Designing a nanobody against a Leuconostoc single-stranded DNA-binding protein

The target is single-stranded DNA-binding protein from Leuconostoc, possibly one domain of it: MNQVQLIGRLTRDVDLRYTQSGKAVATFTLAIDRPFRRDGDERVADFIPVVMWGKTAENITALTLKGHRIAIIGSLQSRSYVDKNDTKHYVIEVNGNEFELLENKKTTPQNETELGLTEDNLPY

The starting nanobody, numbered sequentially rather than by an antibody scheme: QVQLQESGGGLVQAGGSLRLSCAVSGIDDDDYGNYWYRQAPGKQRELVAIIKVNGRTIYADSAKGRFTISRDNTKNTVYLQMDNLKPEDTAVYYCNASSRYDDYWGQGTQVTVSS

Here is the predicted structure of the unmutated complex.
């Protein structure tokens, strides 16, 4: 069984690309605060890379902004690549199947202004 | 009831321009992405453009530099300005409003570019 459920904030806008075959791929990183902090401890976050494919990748790109709190349902994947110096790297990332925006969005620009959220004002 | 209605398609000479409109009704909030897709005969439907909630736009490589998506929130209308049209742009163009739960499509408007 391989299942991951995440709630965190986008560190940047989702990066949307298309493969040569035309398949959409979205990549992004979630900042996930650790729940247990002691007095005097700094706030610690885990930064989890996520990839999504197809229409869902297009949808998360269109519906979300840097700093939005989102939920992801997916699975862990490992992959490897070789960099320009012929060094092999192993990475673990989340293959996201579903997402949910956990912000209460309204239709007006005033909601963004009232909340003080812009790309420049995000917590990360 | 949600309705998406495209208009502005037609026949145009290569190098010409068209402006497509998509009137959106029955959606009460802005939790939907706004998209243009196209489908040529015998091919898969493909993305043309996205307009994000913050107004930023994303284009397929085939559309970059020639097509412009925009939105008029006072008219609940999404536009696709298509310039320097080529015969390979011939397709049925669909507007789409989608969220995690809902996926609404227009009926499509034909664009035909003659060489």
């Amino acid at each position: 069984m391989n299942q991951v459920q995440l709630i965190g904030r986008l560190t940047r806008d989702v990066d949307l690309r298309y493969t040569q075959s035309g398949k959409a791929v979205a990549t992004f990183t979630l900042a996930i605060d650790r729940p247990f902090r002691r007095d005097g401890d700094e706030r610690v976050a885990d930064f989890i890379p996520v990839v999504m494919w197809g229409k869902t990748a297009e949808n998360i790109t269109a519906l979300t902004l840097k700093g939005h709190r989102i939920a992801i349902i997916g699975s862990l994947q490992s992959r490897s690549y070789v960099d320009k110096n012929d060094t092999k790297h192993y990475v673990i990332e989340v293959n996201g199947n579903e997402f949910e925006l956990l912000e209460n969005k309204k239709t007006t620009p005033q909601n963004e202004t009232e909340l003080g959220l812009t790309e420049d004002n995000l917590p990360y | 009831q949600v309705q998406l209605q495209e208009s502005g398609g037609g026949l145009v000479q290569a190098g010409g321009s068209l402006r497509l409109s998509c009137a959106v009704s029955g959606i009460d909030d802005d939790d939907y992405g706004n998209y243009w897709y196209r489908q040529a005969p015998g091919k898969q439907r493909e993305l043309v453009a996205i307009i994000k909630v913050n107004g930023r736009t994303i284009y397929a490589d085939s559309a970059k530099g020639r097509f412009t998506i925009s939105r008029d929130n006072t008219k609940n209308t999404v536009y696709l300005q298509m310039d320097n049209l080529k015969p390979e742009d011939t397709a049925v163009y669909y507007c789409n409003a989608s969220s995690r739960y809902d996926d609404y499509w227009g009926q499509g408007t034909q664009v035909t570019v003659s060489s």

Every structure and effect on binding here is a computer prediction, not a measurement.

With the starting binder as the baseline, what does V53W in CDR2 do?

Result: It is predicted to impair binding. Neither this design nor the baseline settles into a reliable position on the target, so contacts cannot say why the bulkier tryptophan ranks lower.

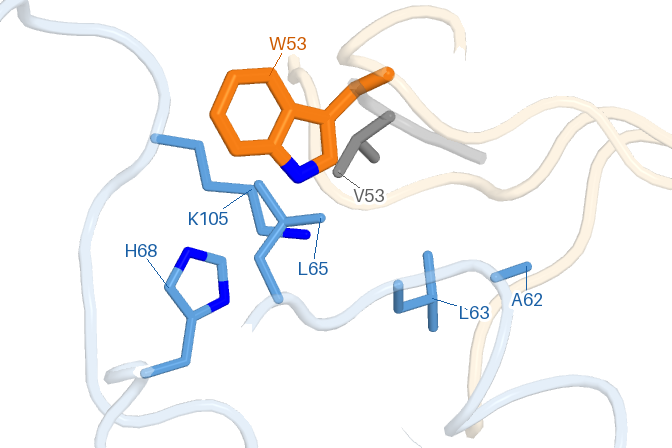
V53W near target A62, L63 and L65, with the old side chain gray, the new one orange and target residues blue. Each close-up shows one of several predicted models, with close polar atoms joined by dashes; the text goes by what most predictions agree on, which may be fewer bonds.

How does I50W, also in CDR2, compare with the baseline?

Result: The design ranks lower. An aromatic ring system replaces a compact branched side chain, but the binder's placement stays uncertain and no particular contact can be blamed.

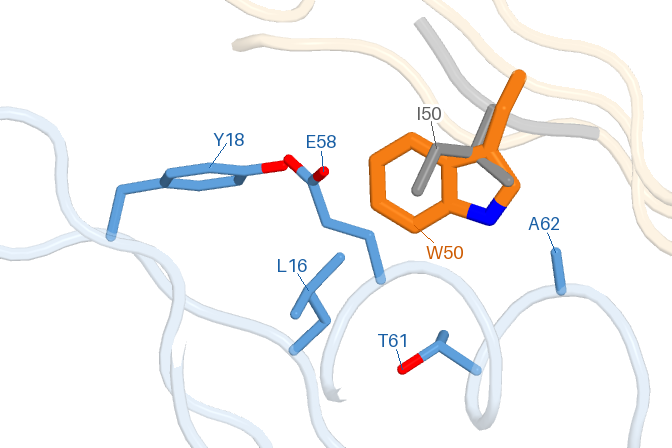
I50W near target Y18, E58 and A62.

What follows from removing a negative charge in CDR1 with D28T?

Result: Predicted binding is about the same. The threonine makes no consistent contact with the target, which may be why it matters little. The starting sequence remains the baseline.

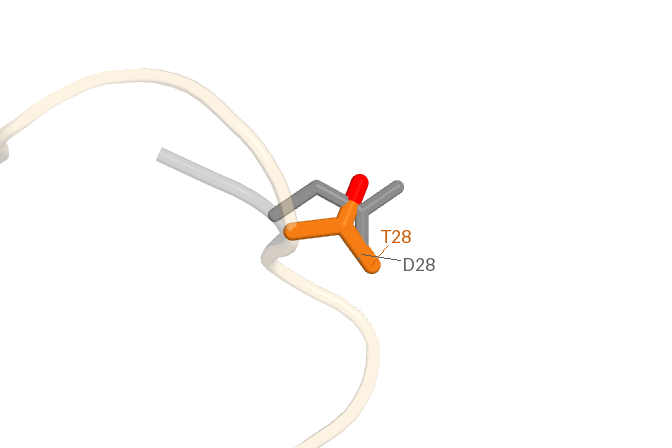
D28T, with the old binder laid onto the new pose and no target residue close enough to draw.

What happens when Y35F takes the hydroxyl off a CDR1 ring?

Result: The change is expected to enhance affinity and enters the baseline. Where the binder previously had no dependable placement, F35 now rests against E58 and A62 on a target helix. Alanine's methyl group and the carbon stem of glutamate plausibly suit a wholly nonpolar ring.

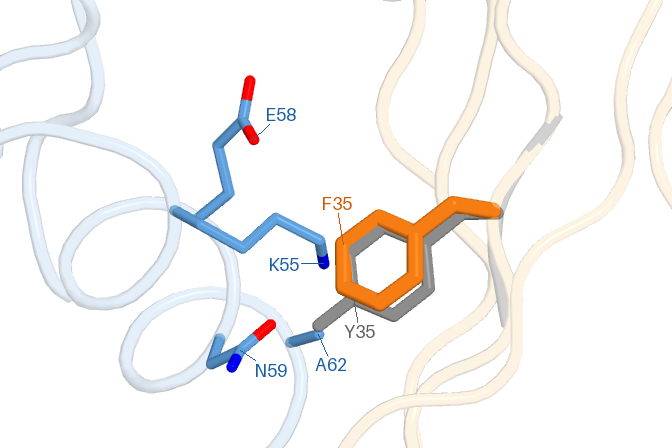
Y35F near target K55, E58, N59 and A62.

How does the binder respond to N54M in CDR2?

Result: Its rank is essentially unchanged, and N54 stays. Methionine lies against target L65 just as asparagine does, and binder D31 gains contact with target K105. A greasier partner for this leucine brings no evident benefit.

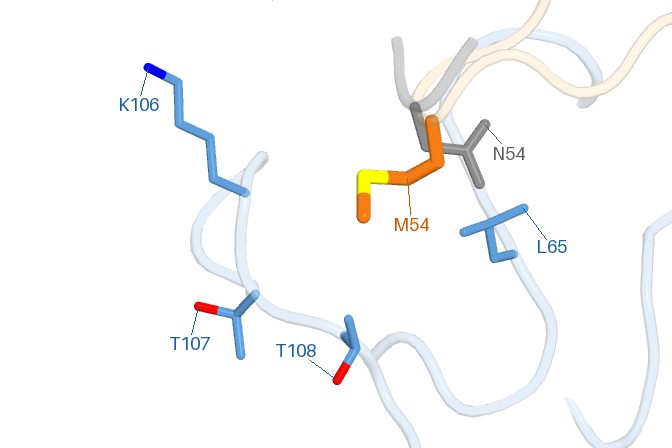
N54M near target L65 and K106.

What about an acid at the same position, N54D?

Result: This design ranks far higher and becomes the baseline. Aspartate keeps the contact with target L65, binder V53 now also leans on that leucine, and binder K52 loses its hydrogen bond to the backbone of target T64. The loop may sit more favorably, but these contacts do not account for so large a gain.

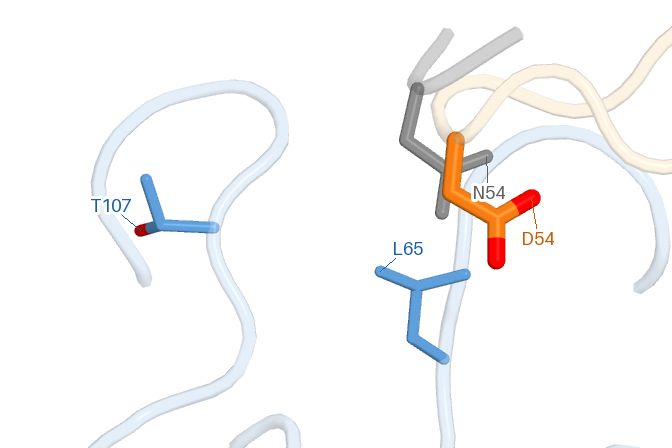
N54D near target L65 and T107.

What is the effect of removing a CDR1 side chain with F35G?

Result: It is predicted to impair binding severely. The baseline's ring covers target E58, N59 and A62, whereas glycine has no lasting contact. Binder Y37 and S98 lose hydrogen bonds to target K55, and binder K52 leaves target A62. New contacts, including binder I50 against target E58, apparently cannot replace the ring's grip on the helix.

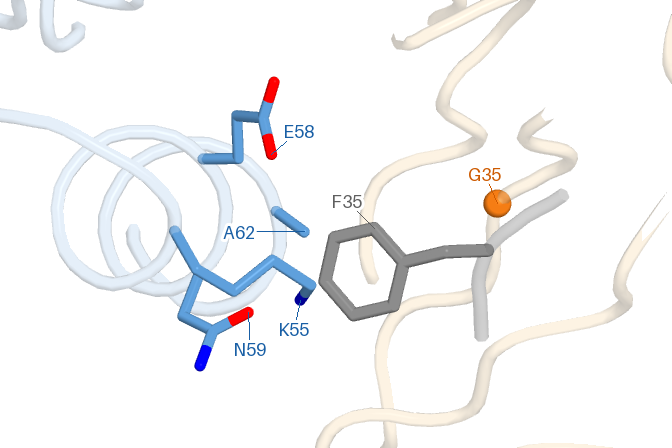
F35G near target E58, N59 and A62.

Two residues earlier in CDR1, what does G33D do?

Result: The design ranks far lower. Glycine just grazes target A62 and L63, and with aspartate the binder no longer has a reliable placement. A charged group probably fits poorly so close to these nonpolar side chains.

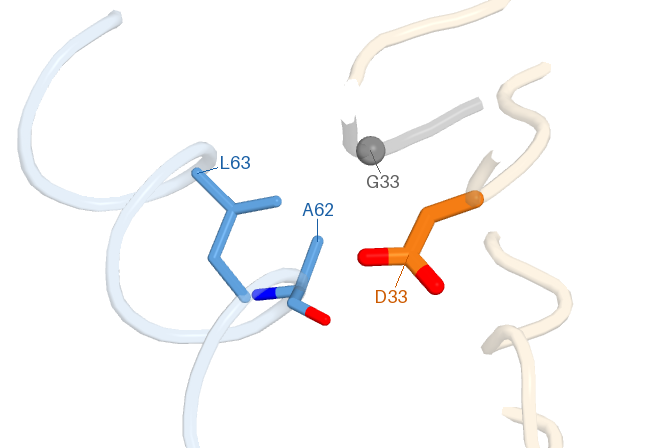
G33D near target A62 and L63.

How does Y32F, next door in CDR1, fare?

Result: Predicted affinity hardly moves, and Y32 is retained. Either ring only brushes target L63, so the hydroxyl seems to matter little here.

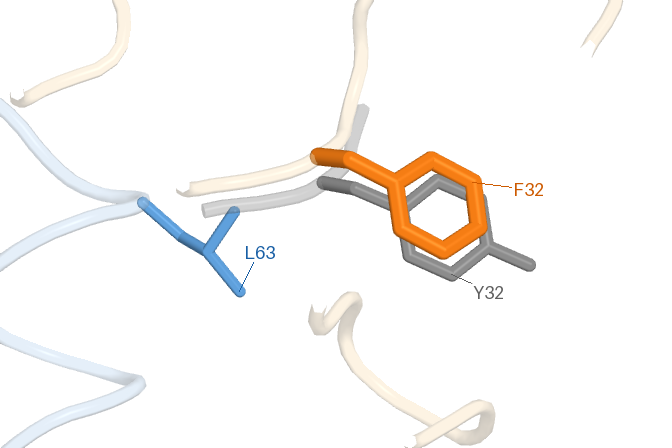
Y32F near target L63.

What comes of lengthening a CDR1 acid with D30E?

Result: The design ranks about level with the baseline, which keeps D30. Aspartate lies against target K106 and forms a salt bridge with it, while glutamate makes no steady contact. That ion pair therefore appears dispensable.

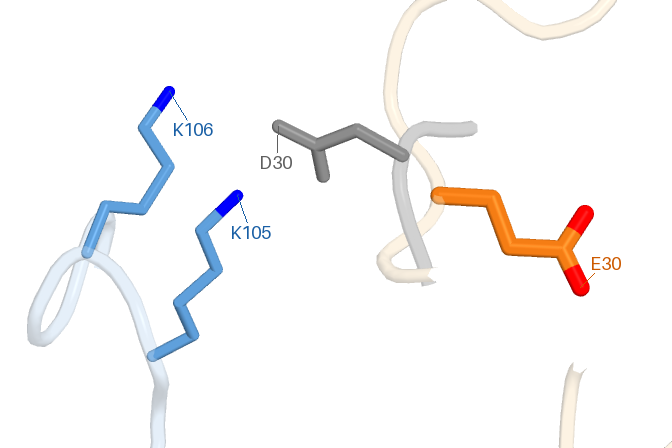
D30E near target K105 and K106.

What if R56F swaps a CDR2 charge for an aromatic ring?

Result: This is expected to reduce affinity. Arginine forms a salt bridge with D13 in a target loop, and phenylalanine finds no regular partner. Binder R100 also loses its salt bridge with target E100. The lost charge pairing is a likely cause.

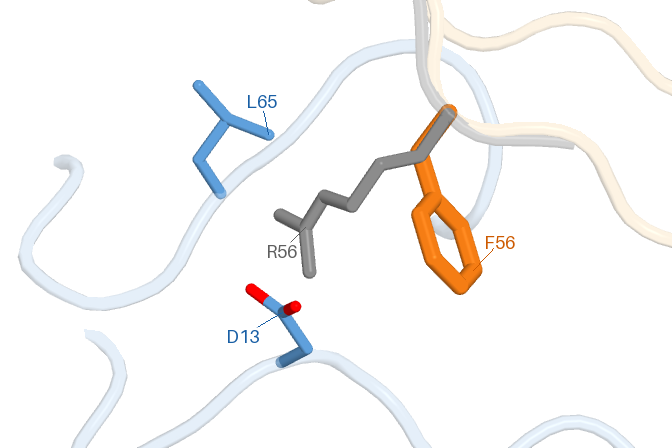
R56F near target D13 and L65.

How does the CDR1 change D31Y affect the design?

Result: It is predicted to improve binding and joins the baseline. Aspartate only skims target L63 and K105. Tyrosine nestles against target L63, L101 and K106 and hydrogen-bonds to the L63 backbone, a fit that suits a ring with a polar tip.

CDR3 contacts shift too. Binder S98 moves its hydrogen bond from target K55 to N59, which binder S99 releases. Binder R100 switches from the backbone of target F99 to that of E103, and binder D103 gains a salt bridge with target K55.

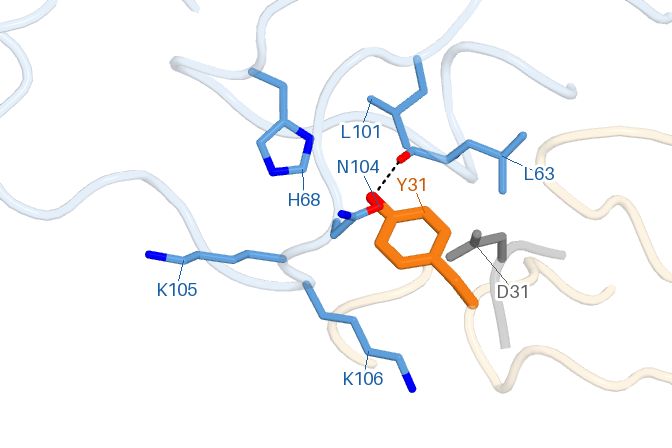
D31Y near target L63, L101 and K106.

What does adding a methyl group in CDR1 through G33A achieve?

Result: Predicted binding stays much the same, so glycine remains. Alanine rests on target A62, which glycine only grazes. There seems to be room for a methyl group, but little reward.

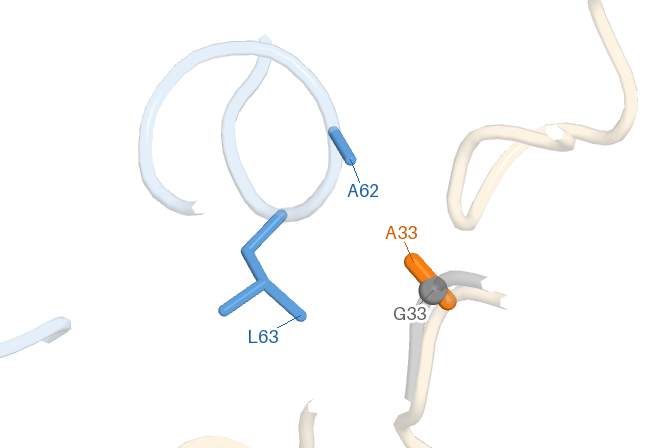
G33A near target A62 and L63.

In CDR3, what is the consequence of S99D?

Result: The rank holds roughly steady, and the change is not kept. Both residues make only glancing contact with target L63. Binder S98 loses its hydrogen bond to target N59 without apparent cost.

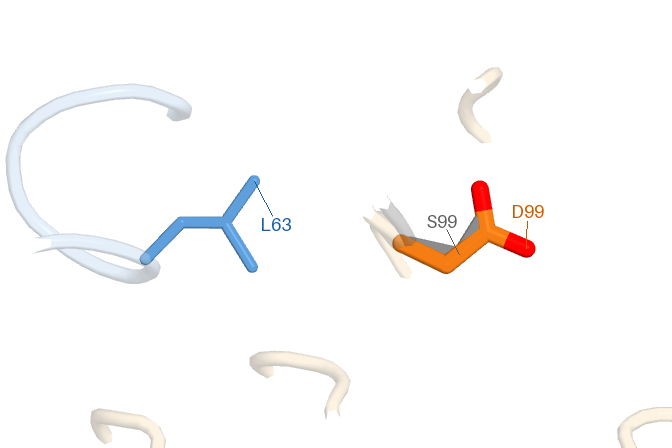
S99D near target L63.

How does N96H, at the base of CDR3, compare?

Result: It is expected to reduce affinity sharply. Histidine keeps asparagine's hydrogen bond to target K55 and also presses against that lysine, but the salt bridge from binder D103 to K55 disappears. The larger ring may crowd the polar arrangement there, so added contact need not help.

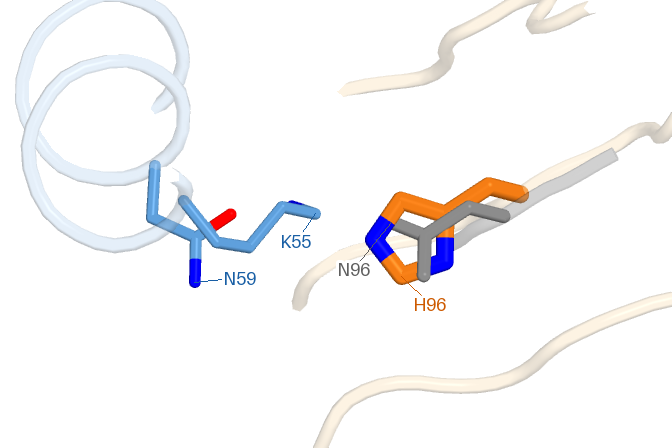
N96H near target K55 and N59.

Back in CDR1, what happens with Y31N?

Result: The design ranks lower. Asparagine only skims target L63 and K105, giving up tyrosine's packing and its bond to the L63 backbone. Binder R100 also releases the backbone of target E103, while binder S98 and Y101 gain hydrogen bonds to target K55 and E100, respectively. Since both aspartate and asparagine trail tyrosine, the ring's size and reach probably matter more than removing the charge.

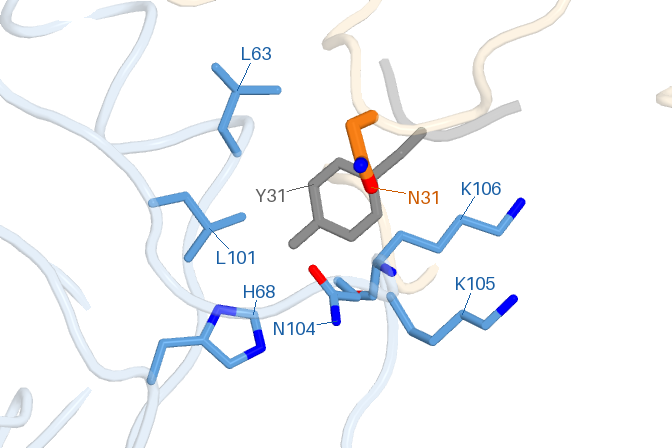
Y31N near target L63, L101 and K106.

What does a neutral amide do in CDR1 with G33N?

Result: It is predicted to impair binding. Asparagine makes no stable target contact. Binder Y31 loses its packing and hydrogen bond with target L63, and binder K52 leaves target A62, although other contacts form, such as binder N34 against A62. Together with the aspartate and alanine designs, this suggests that the position accepts only very small residues.

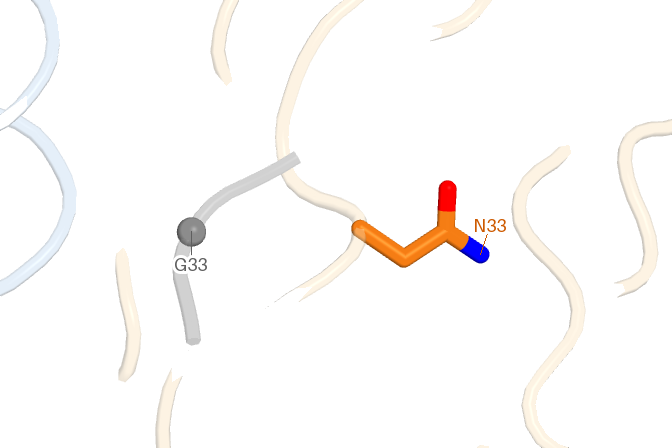
G33N, with the old binder laid onto the new pose and no target residue close enough to draw.

What is the effect of V53S in CDR2?

Result: The design ranks far lower. Valine lies against target L63 and L65, and its backbone hydrogen-bonds to that of target A62. Serine only brushes A62, and binder Y31 loses its bond to the target's L63 backbone. Valine's nonpolar branches probably seat the loop against the leucines, and tryptophan's lower rank in the starting binder hints that bulk alone is not enough.

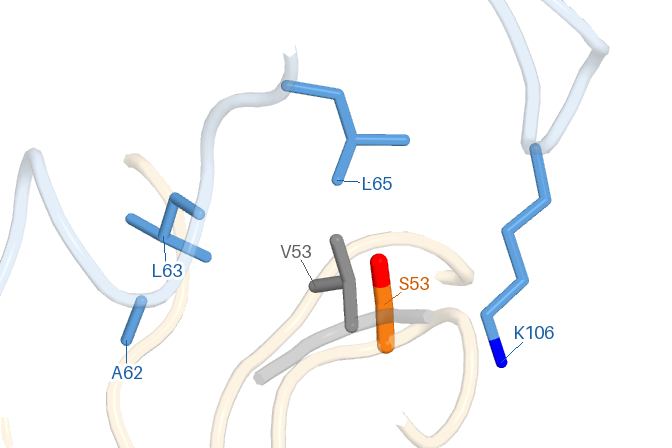
V53S near target A62, L63 and L65.

The best design carries Y35F, N54D and D31Y, ranks far higher than the start and has a confidently predicted interface: QVQLQESGGGLVQAGGSLRLSCAVSGIDDDYYGNFWYRQAPGKQRELVAIIKVDGRTIYADSAKGRFTISRDNTKNTVYLQMDNLKPEDTAVYYCNASSRYDDYWGQGTQVTVSS

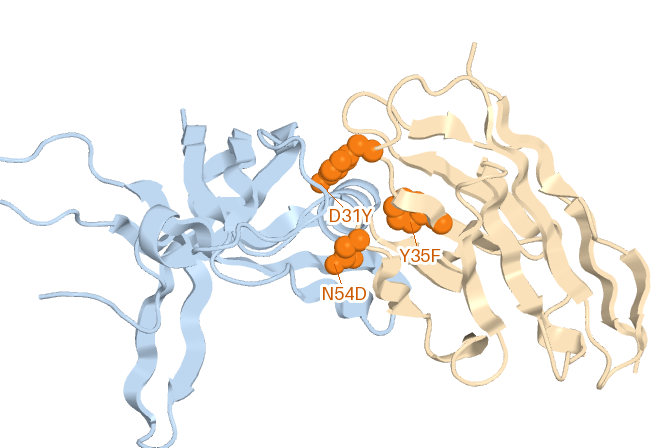
The final complex, with the target pale blue, the binder pale orange and side chains that differ from the start as orange spheres.

The predictions favor a binder that covers the target's helical stretch from K55 to L63 and the loop at L65. They favor phenylalanine at binder position 35 against target E58 and A62, tyrosine at 31 against target L63 and L101, and a compact nonpolar valine at 53 against target L63 and L65. Aspartate is strongly preferred at binder position 54, for reasons the contacts leave open.

Around this core, the predictions favor binder R56 paired with target D13, and binder N96 beside target K55, where binder D103 forms a salt bridge. Binder position 33 does best as glycine or alanine. The changes tried at binder positions 28, 30, 32 and 99 make little difference. The predictions disfavor stripping the rings from 31 or 35, larger polar residues at 33, serine at 53, phenylalanine at 56, histidine at 96 and, on less certain structural evidence, tryptophan at 50 or 53.